The starting design is a 63-residue helical minibinder against archaeal Endonuclease V, a DNA repair enzyme. All structures and outcomes here are computed predictions, untested by experiment.

Target sequence: MNDSFETLEHIGGVDASYRDRHAYGSCVVLNRAMDVLEVATSMTKVTFPYIPTFFSYHEFPVVKEAVQKVKTRIDLLFVDGNGLIHPRLGFASHLGIAVDLPTIGVAKNLLCGNLPRKPKEVGETQPVRLNDEVVGYAAKTYKTANPIYISPGHRISLDSARRITFDFCEYKLPEPIRNAHKESKRLRSHSM

Starting design: MKKRLTPDEKKKTAAILDEYYEKYGKGGPEEALEDMVSDFEKLAKATGSEAVKEVLEEVKPLL

The predicted pose of the binder on its target:
């Protein structure tokens, strides 16, 4: 999987939250200085059944809608979910294909694959292998936090997914995801 | 161990799932499931892919 973006000026982040059969999606766009340039949100009723392996797809339509509402050009999208660290088609990979954007998947837990040893030092990564191929990295991004799991979603290389994720981490998670998470939770709370 | 989808198979799987979500939300949940299964059957036959056949076997029980 190769990089297919020329500039890296507008970085998006997406997240979804769920309450009482409603999904709340957000997409935020940051510049390189981490200023928030745009926020888009959406809400939808979740009515489709759980599909094994595709569990995270309960939130897919609402996140796709939030991305599509954004007016600012997005060069790269951070997605709360997996890319290549997935047995079939990760949420970050599906979303990247559907909106035709480069995507990086970032997860808090290891979904699948082999990780013989966790990273110990901030800045350290350890490869996650699936069927003997590297599909992503466990990354120690913050001193007091458990590792995150980075994988390419769409139109990005393994090396770029790892490097760019660290560029946007001030704490445990990339700032685009952290901001998107705050917005989806804010939307969910105000809809009560 | 589950077999991985190729890049082309991922694109086609994404398209099938996108259509399923649209149909399910707009009027025909049972028809949307039948169409999704039928589309995966066609994809498995066209490709001969073991990975696609495994996906088909995971979604068939939803009918």
């Amino acid at each position: 999987m190769n990089d297919s973006f020329e500039t890296l000026e507008h970085i998006g982040g997406v997240d979804a939250s769920y309450r009482d059969r409603h999904a709340y999606g957000s997409c935020v766009v940051l510049n390189r200085a981490m200023d928030v340039l745009e926020v888009a949100t959406s809400m939808t009723k979740v009515t489709f059944p759980y599909i094994p392996t595709f569990f995270s797809y309960h939130e897919f339509p609402v996140v796709k809608e939030a991305v599509q509402k954004v007016k600012t050009r997005i060069d790269l999208l951070f997605v709360d979910g997996n890319g290549l660290i997935h047995p079939r088609l990760g949420f970050a990979s599906h979303l990247g294909i559907a909106v035709d954007l480069p995507t990086i998947g970032v997860a808090k837990n290891l979904l699948c694959g082999n990780l013989p040893r966790k990273p110990k030092e901030v800045g350290e990564t350890q490869p996650v292998r699936l069927n003997d191929e590297v599909v992503g990295y466990a990354a120690k991004t913050y001193k007091t936090a458990n590792p995150i799991y980075i994988s390419p979603g769409h139109r990005i290389s393994l090396d770029s997914a790892r490097r760019i994720t660290f560029d946007f981490c001030e704490y445990k998670l990339p700032e685009p995801i952290r901001n998107a998470h705050k917005e989806s939770k804010r939307l969910r709370s105000h809809s009560m | 161990m589950k077999k991985r989808l190729t890049p082309d198979e991922k694109k086609k799987t994404a398209a099938i799932l996108d259509e399923y979500y649209e149909k399910y939300g707009k009027g025909g949940p049972e028809e949307a499931l039948e169409d999704m299964v039928s589309d995966f059957e066609k994809l498995a036959k066209a490709t001969g892919s073991e990975a696609v056949k495994e996906v088909l076997e995971e979604v068939k029980p939803l009918l």

The binder's first helix lies across a largely hydrophobic surface that includes target F48, F54, F60, L89 and H94. Its N-terminal loop runs past target R88, L130 and N131, while its third helix meets target I51 and forms salt bridges with R88.

## Variant 1

Y20F and Y21F remove two hydroxyls from helix 1, where Y20 grazes the target and Y21 rests against target F48, Y57, F60 and P61. The predicted verdict is greatly reduced binding. No reliable pose emerges, suggesting that at least one hydroxyl matters.

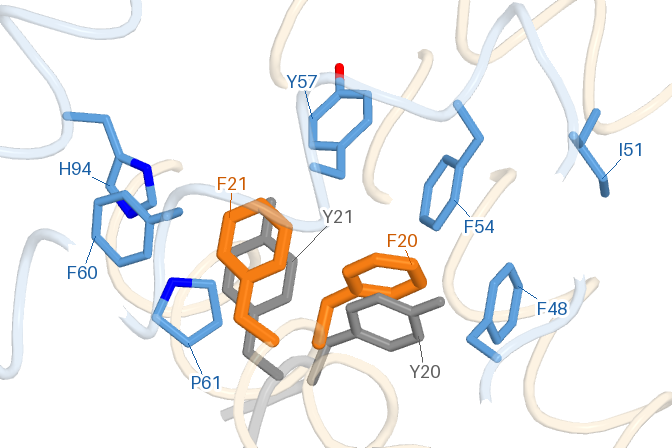
Y20F and Y21F near target F48, I51 and F60, with old side chains gray, new ones orange and target residues blue. Each close-up shows one of several predicted models, with close polar atoms joined by dashes; the text counts only contacts that most of the models share.

## Variant 2

Y21F is now paired with R4K, at a loop arginine that touches target L130 and pairs with E133. The modelled interface binds far worse, with no dependable pose. Suspicion falls on the shared Y21F, although neither variant isolates it.

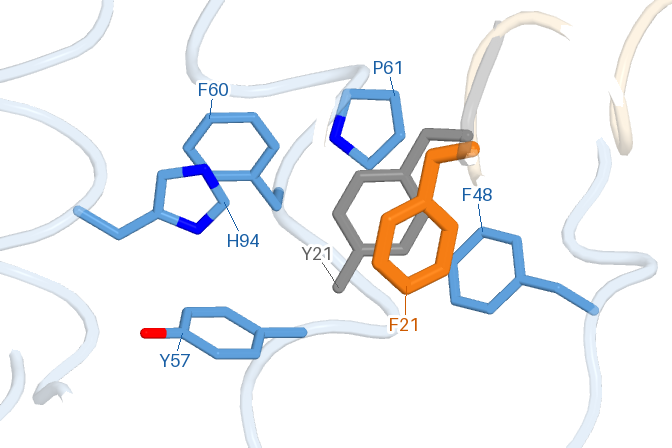
Y21F overlaid on the earlier pose, near target F48, Y57 and F60.

## Variant 3

M1G removes a side chain touching target N131, and L17E replaces a helix 1 leucine lying against target F54 and H94. Introducing both is expected to lower binding sharply. The binder cannot be placed reliably, plausibly because burying a charge beside F54 is costly.

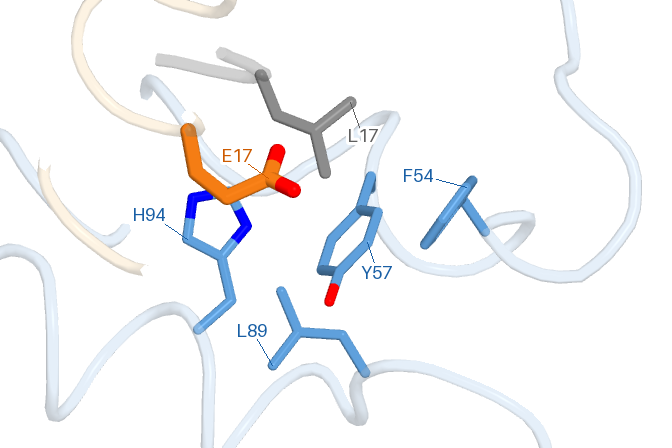
L17E overlaid on the earlier pose, near target F54 and H94.

## Variant 4

R4K returns with Y24E, at a helix 1 tyrosine that covers target T47, F48 and P49 and hydrogen bonds to the T47 backbone. Modelled in complex, this variant is a weaker binder. E24 bonds to T47 but leaves F48 and P49, while K4 keeps target E133 but loses L130. Either loss of nonpolar contact could be responsible.

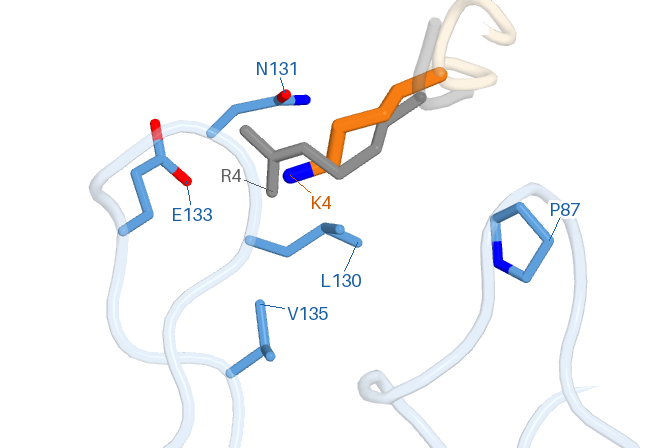
R4K beside target L130 and E133.

## Variant 5

D18W replaces a helix 1 aspartate that hydrogen bonds to target H94, and Y20I changes the ring skimming target F48, P49 and I51. The computed verdict is much weaker binding. No trustworthy pose remains; tryptophan may be too bulky here, but Y20I could also contribute.

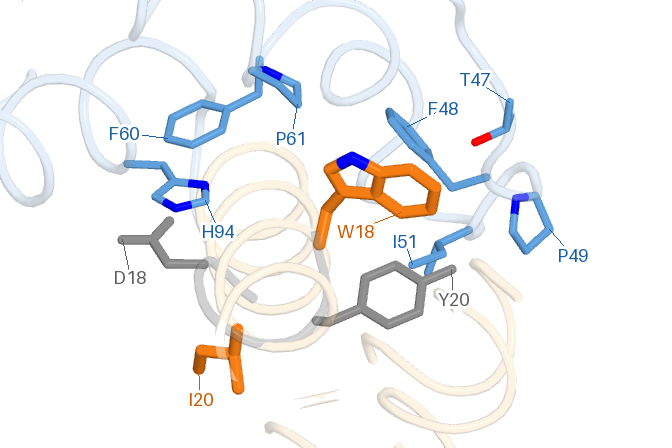
D18W and Y20I overlaid on the earlier pose, near target F48, F60 and H94.

## Variant 6

K3E and E54Y alter two partners of target R88, which binder K3 holds through its backbone and E54 through a salt bridge from helix 3. The interface is predicted to bind far worse. The pose becomes uncertain, perhaps because tyrosine cannot replace that charge pairing.

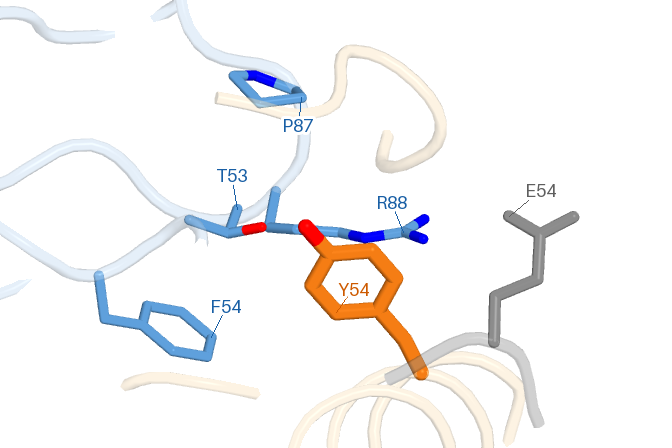
E54Y overlaid on the earlier pose, near target F54 and R88.

## Variant 7

K2I replaces a loop lysine lying against target P87 and the like-charged R88, while D18T changes the partner of target H94. Introducing them is predicted to raise binding greatly, and this becomes the running best. I2 meets target P87 and L130, and its backbone bonds to N131. T18 retains the H94 bond and adds target F60. Relieved repulsion and added packing may both help.

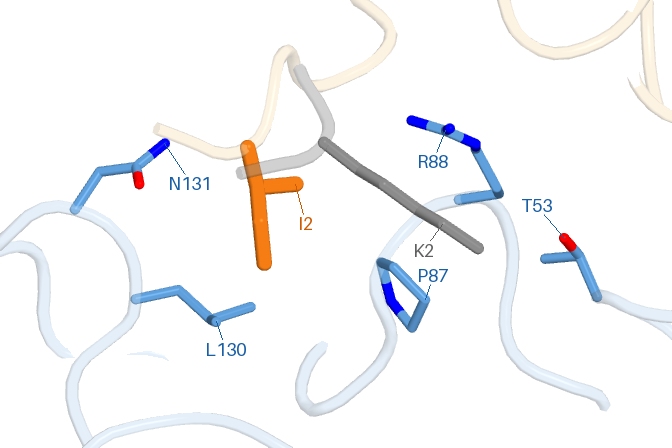
K2I among target P87, R88, L130 and N131.

## Variant 8

K10Y changes a helix 1 lysine resting on target L89, and Y24V removes the ring over target T47, F48 and P49. The modelled variant binds more weakly than the running best. Y10 adds target S93 and I97, but V24 keeps only F48. Binder K3 and T13 lose their holds on target R88 and L89, so the larger Y10 may displace its neighbours.

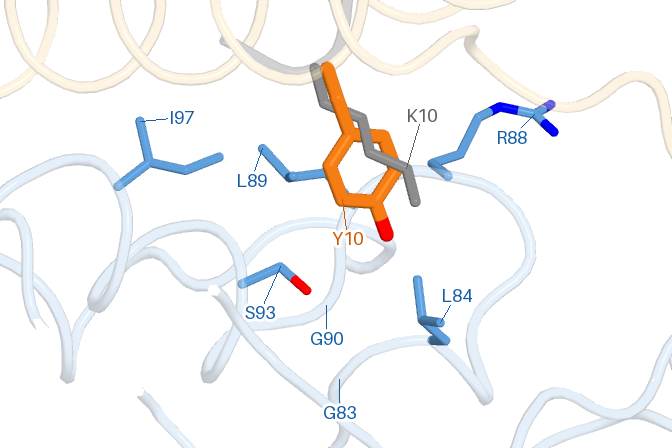
K10Y near target L89, S93 and I97.

## Variant 9

L33A shortens a helix 2 leucine with no lasting target contact, and L62R replaces a helix 3 leucine touching target I51. The predicted verdict is greatly reduced binding. Neither new residue holds the target, the pose shifts, and binder E58 loses its salt bridge to target R88. Lost hydrophobic contact or a loosened binder core could explain this.

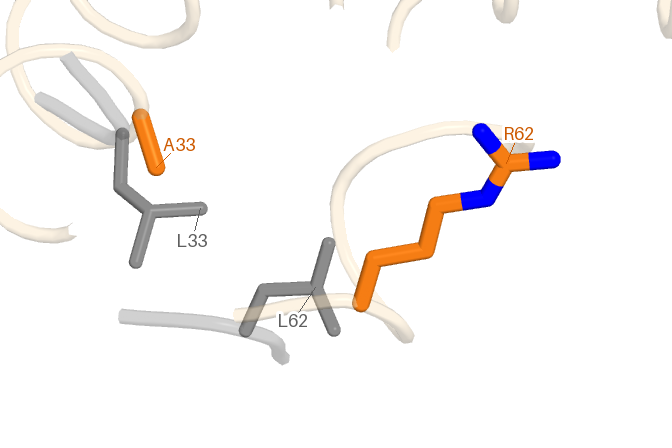
L33A and L62R, with the old binder overlaid on the new pose and no target residue close enough to draw.

## Variant 10

Y24V returns with M1E, at the terminal residue beside target N131. The modelled interface binds about as before. E1 still touches N131, and V24 touches target F48. A smaller nonpolar residue apparently suffices at position 24, which points to K10Y as the liability in variant 8.

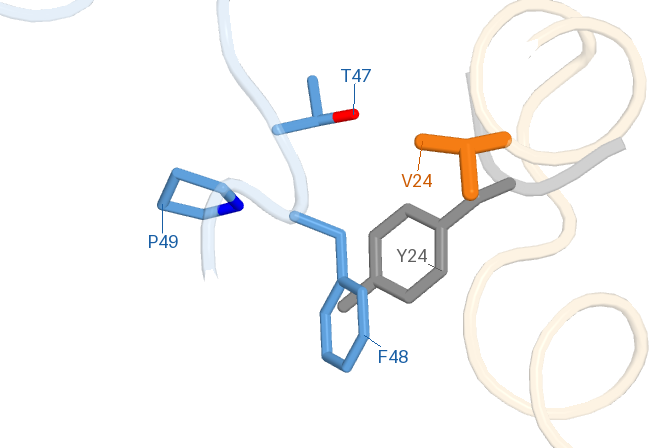
Y24V beside target T47, F48 and P49.

## Variant 11

K10M replaces the lysine on target L89, and L63Q changes the last residue, which has no stable target contact. Introducing them is expected to leave binding essentially intact. M10 keeps L89, although binder K3 loses its bond to target R88. A flexible, unbranched chain may matter more than charge at position 10.

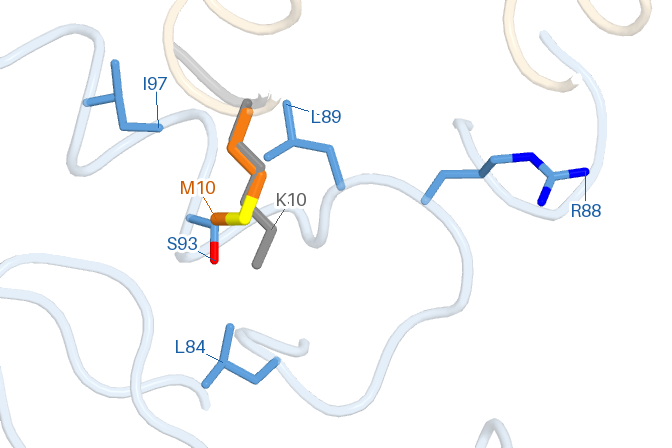
K10M near target R88 and L89.

## Variant 12

M1H changes the residue beside target N131, and T13L enlarges a helix 1 threonine set against target L89. In the modelled complex, this is a weaker binder. H1 retains its contact while L13 only brushes L89, suggesting that leucine fits poorly here.

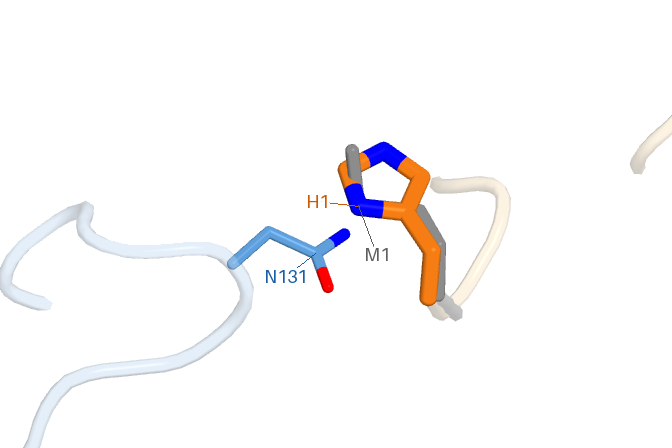
M1H beside target N131.

## Variant 13

K11I changes a helix 1 lysine grazing target I97, and Y21H replaces the ring among target F48, Y57, F60, P61 and H94. The computed verdict is roughly unchanged binding. I11 remains peripheral, and H21 keeps F48, F60 and P61. Given the phenylalanine variants, position 21 may prefer a ring with a polar group.

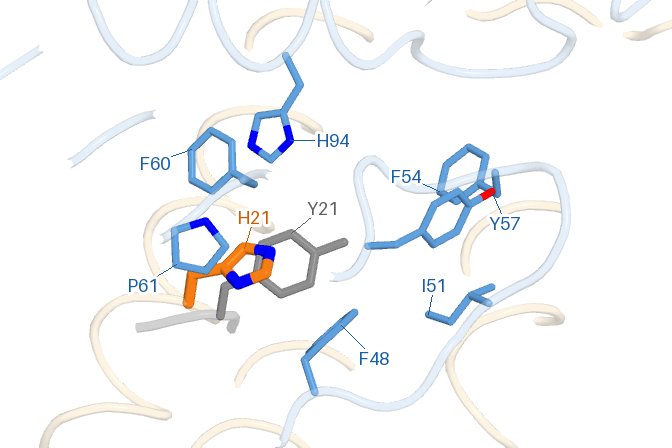
Y21H among target F48, F60 and P61.

## Variant 14

K3P replaces the lysine whose backbone bonds to target R88, and P61K removes a binder helix 3 proline with no persistent target contact. The interface is predicted to bind better, and both edits join the running best. P3 keeps the bond, and K61 stays off the target. Binder R4 trades its salt bridge with target E133 for a bond to the L84 backbone, and binder Y24 stops packing against target T47. Proline may stiffen the loop, and its removal may steady the helix.

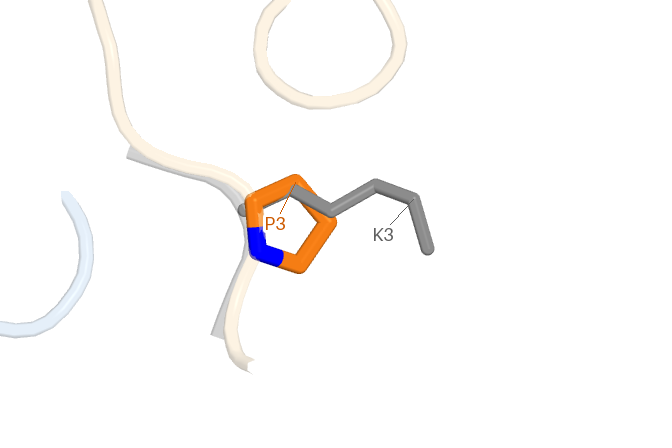
K3P, with no target residue close enough to draw.

## Variant 15

M1H, beside target N131, is combined with G25M, at a helix 1 glycine just reaching target V46 and F48. Introducing them leaves predicted binding about level. H1 keeps N131, and M25 reaches target P61 to little apparent benefit. This makes T13L the likelier problem in variant 12.

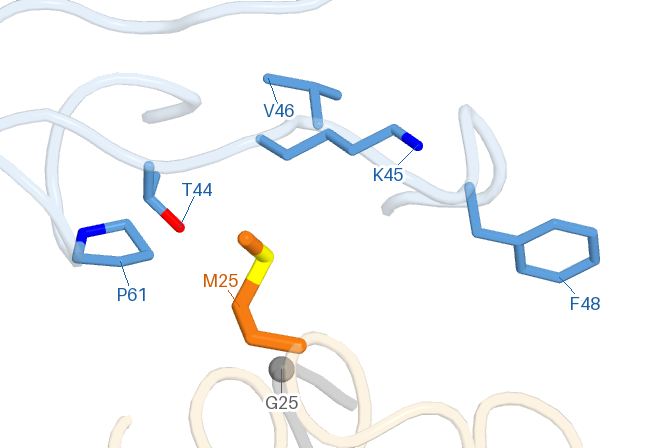
G25M near target V46, F48 and P61.

## Variant 16

T13I and V55Q alter two residues flanking target F54: T13 also touches target L89, and V55, in helix 3, touches target R88. The modelled variant is a weaker binder. Both new residues keep those other partners but lose F54, a likely cause. Binder R4 and E54 also lose some packing.

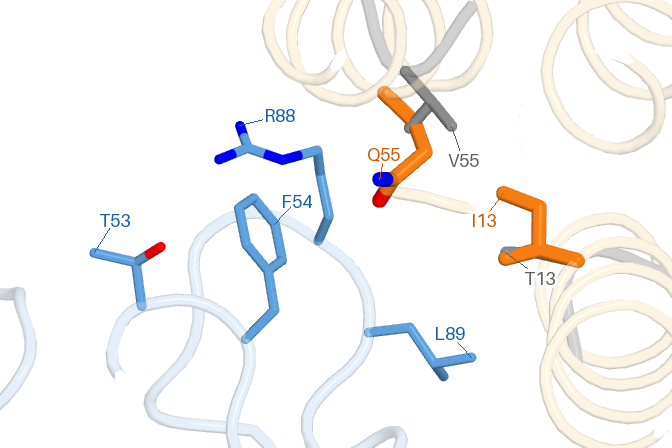
T13I and V55Q around target F54, R88 and L89.

## Variant 17

M1H and K11I are paired, at positions touching target N131 and skimming I97, respectively. The predicted verdict is little change in binding. Both new side chains make only glancing contact, consistent with tolerant edge positions, while binder A14 gains contact with target H94.

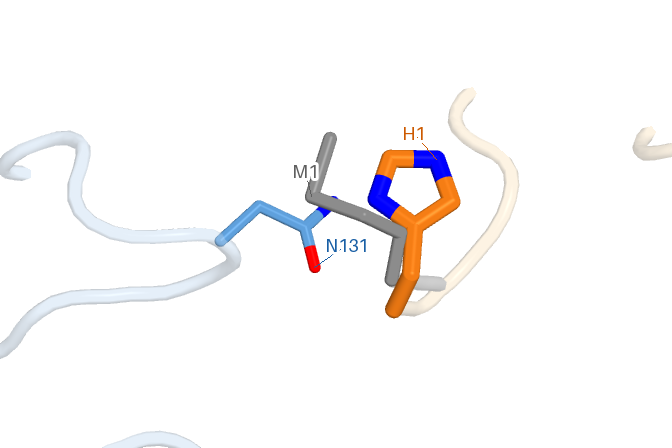
M1H next to target N131.

## Variant 18

V59A shrinks a helix 3 valine lacking regular target contact, and L62F enlarges the leucine on target I51. The modelled interface binds much as before. A59, F62 and binder F40 now meet target F54, and F62 exchanges target I51 for P52. One hydrophobic arrangement seems to substitute for another.

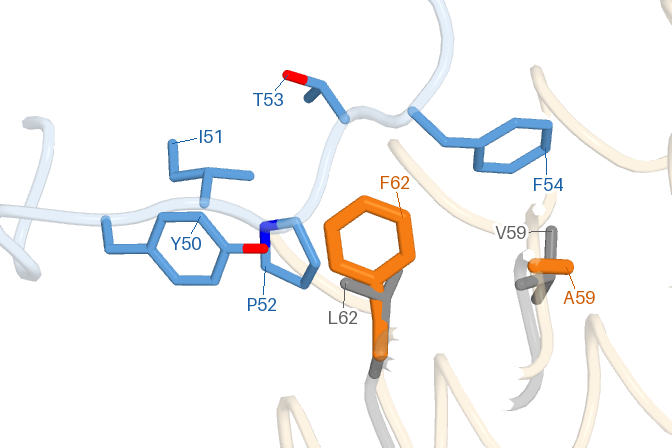
V59A and L62F near target I51, P52 and F54.

## What the target wants

The best design overall is variant 14, which carries K2I, K3P, D18T and P61K and is predicted to bind far better than the start.

Final design: MIPRLTPDEKKKTAAILTEYYEKYGKGGPEEALEDMVSDFEKLAKATGSEAVKEVLEEVKKLL

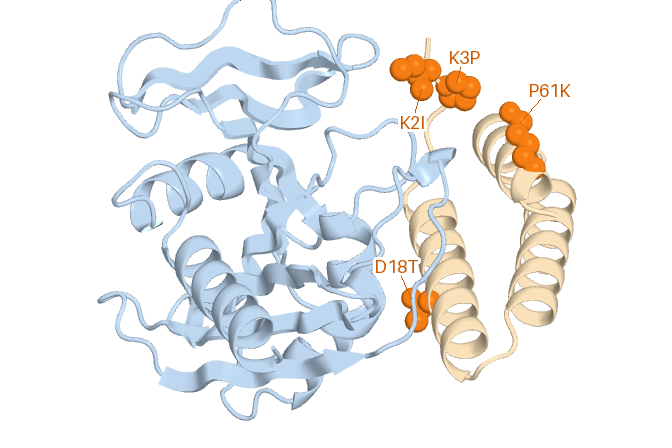
The final complex, with the target pale blue, the binder pale orange and side chains changed from the start as orange spheres.

The predictions favor a first helix that covers the target's aromatic patch while keeping specific polar groups. Binder T13 and L17 cover target F54, and the compact T18 touches target F60 while bonding to H94. Position 21 suits a polar ring: in the final complex, Y21 lies against target F48, F60 and P61 and hydrogen bonds to S56. Position 24 suits a side chain able to pack against target F48, and position 10 a slender one.

Around target R88, they favor an uncharged residue at binder position 2, a backbone hydrogen bond from position 3 and an acid at 54, with hydrophobic residues at 55 and 62 along helix 3. Proline at 3 is favored together with its removal at 61, while positions 1 and 11 appear permissive.

They disfavor charge at 17, 24 or 62, bulkier residues at 10, 13 or 18, phenylalanine at 21 and glutamine at 55. Because every variant carries paired edits, these preferences for individual positions remain inferences.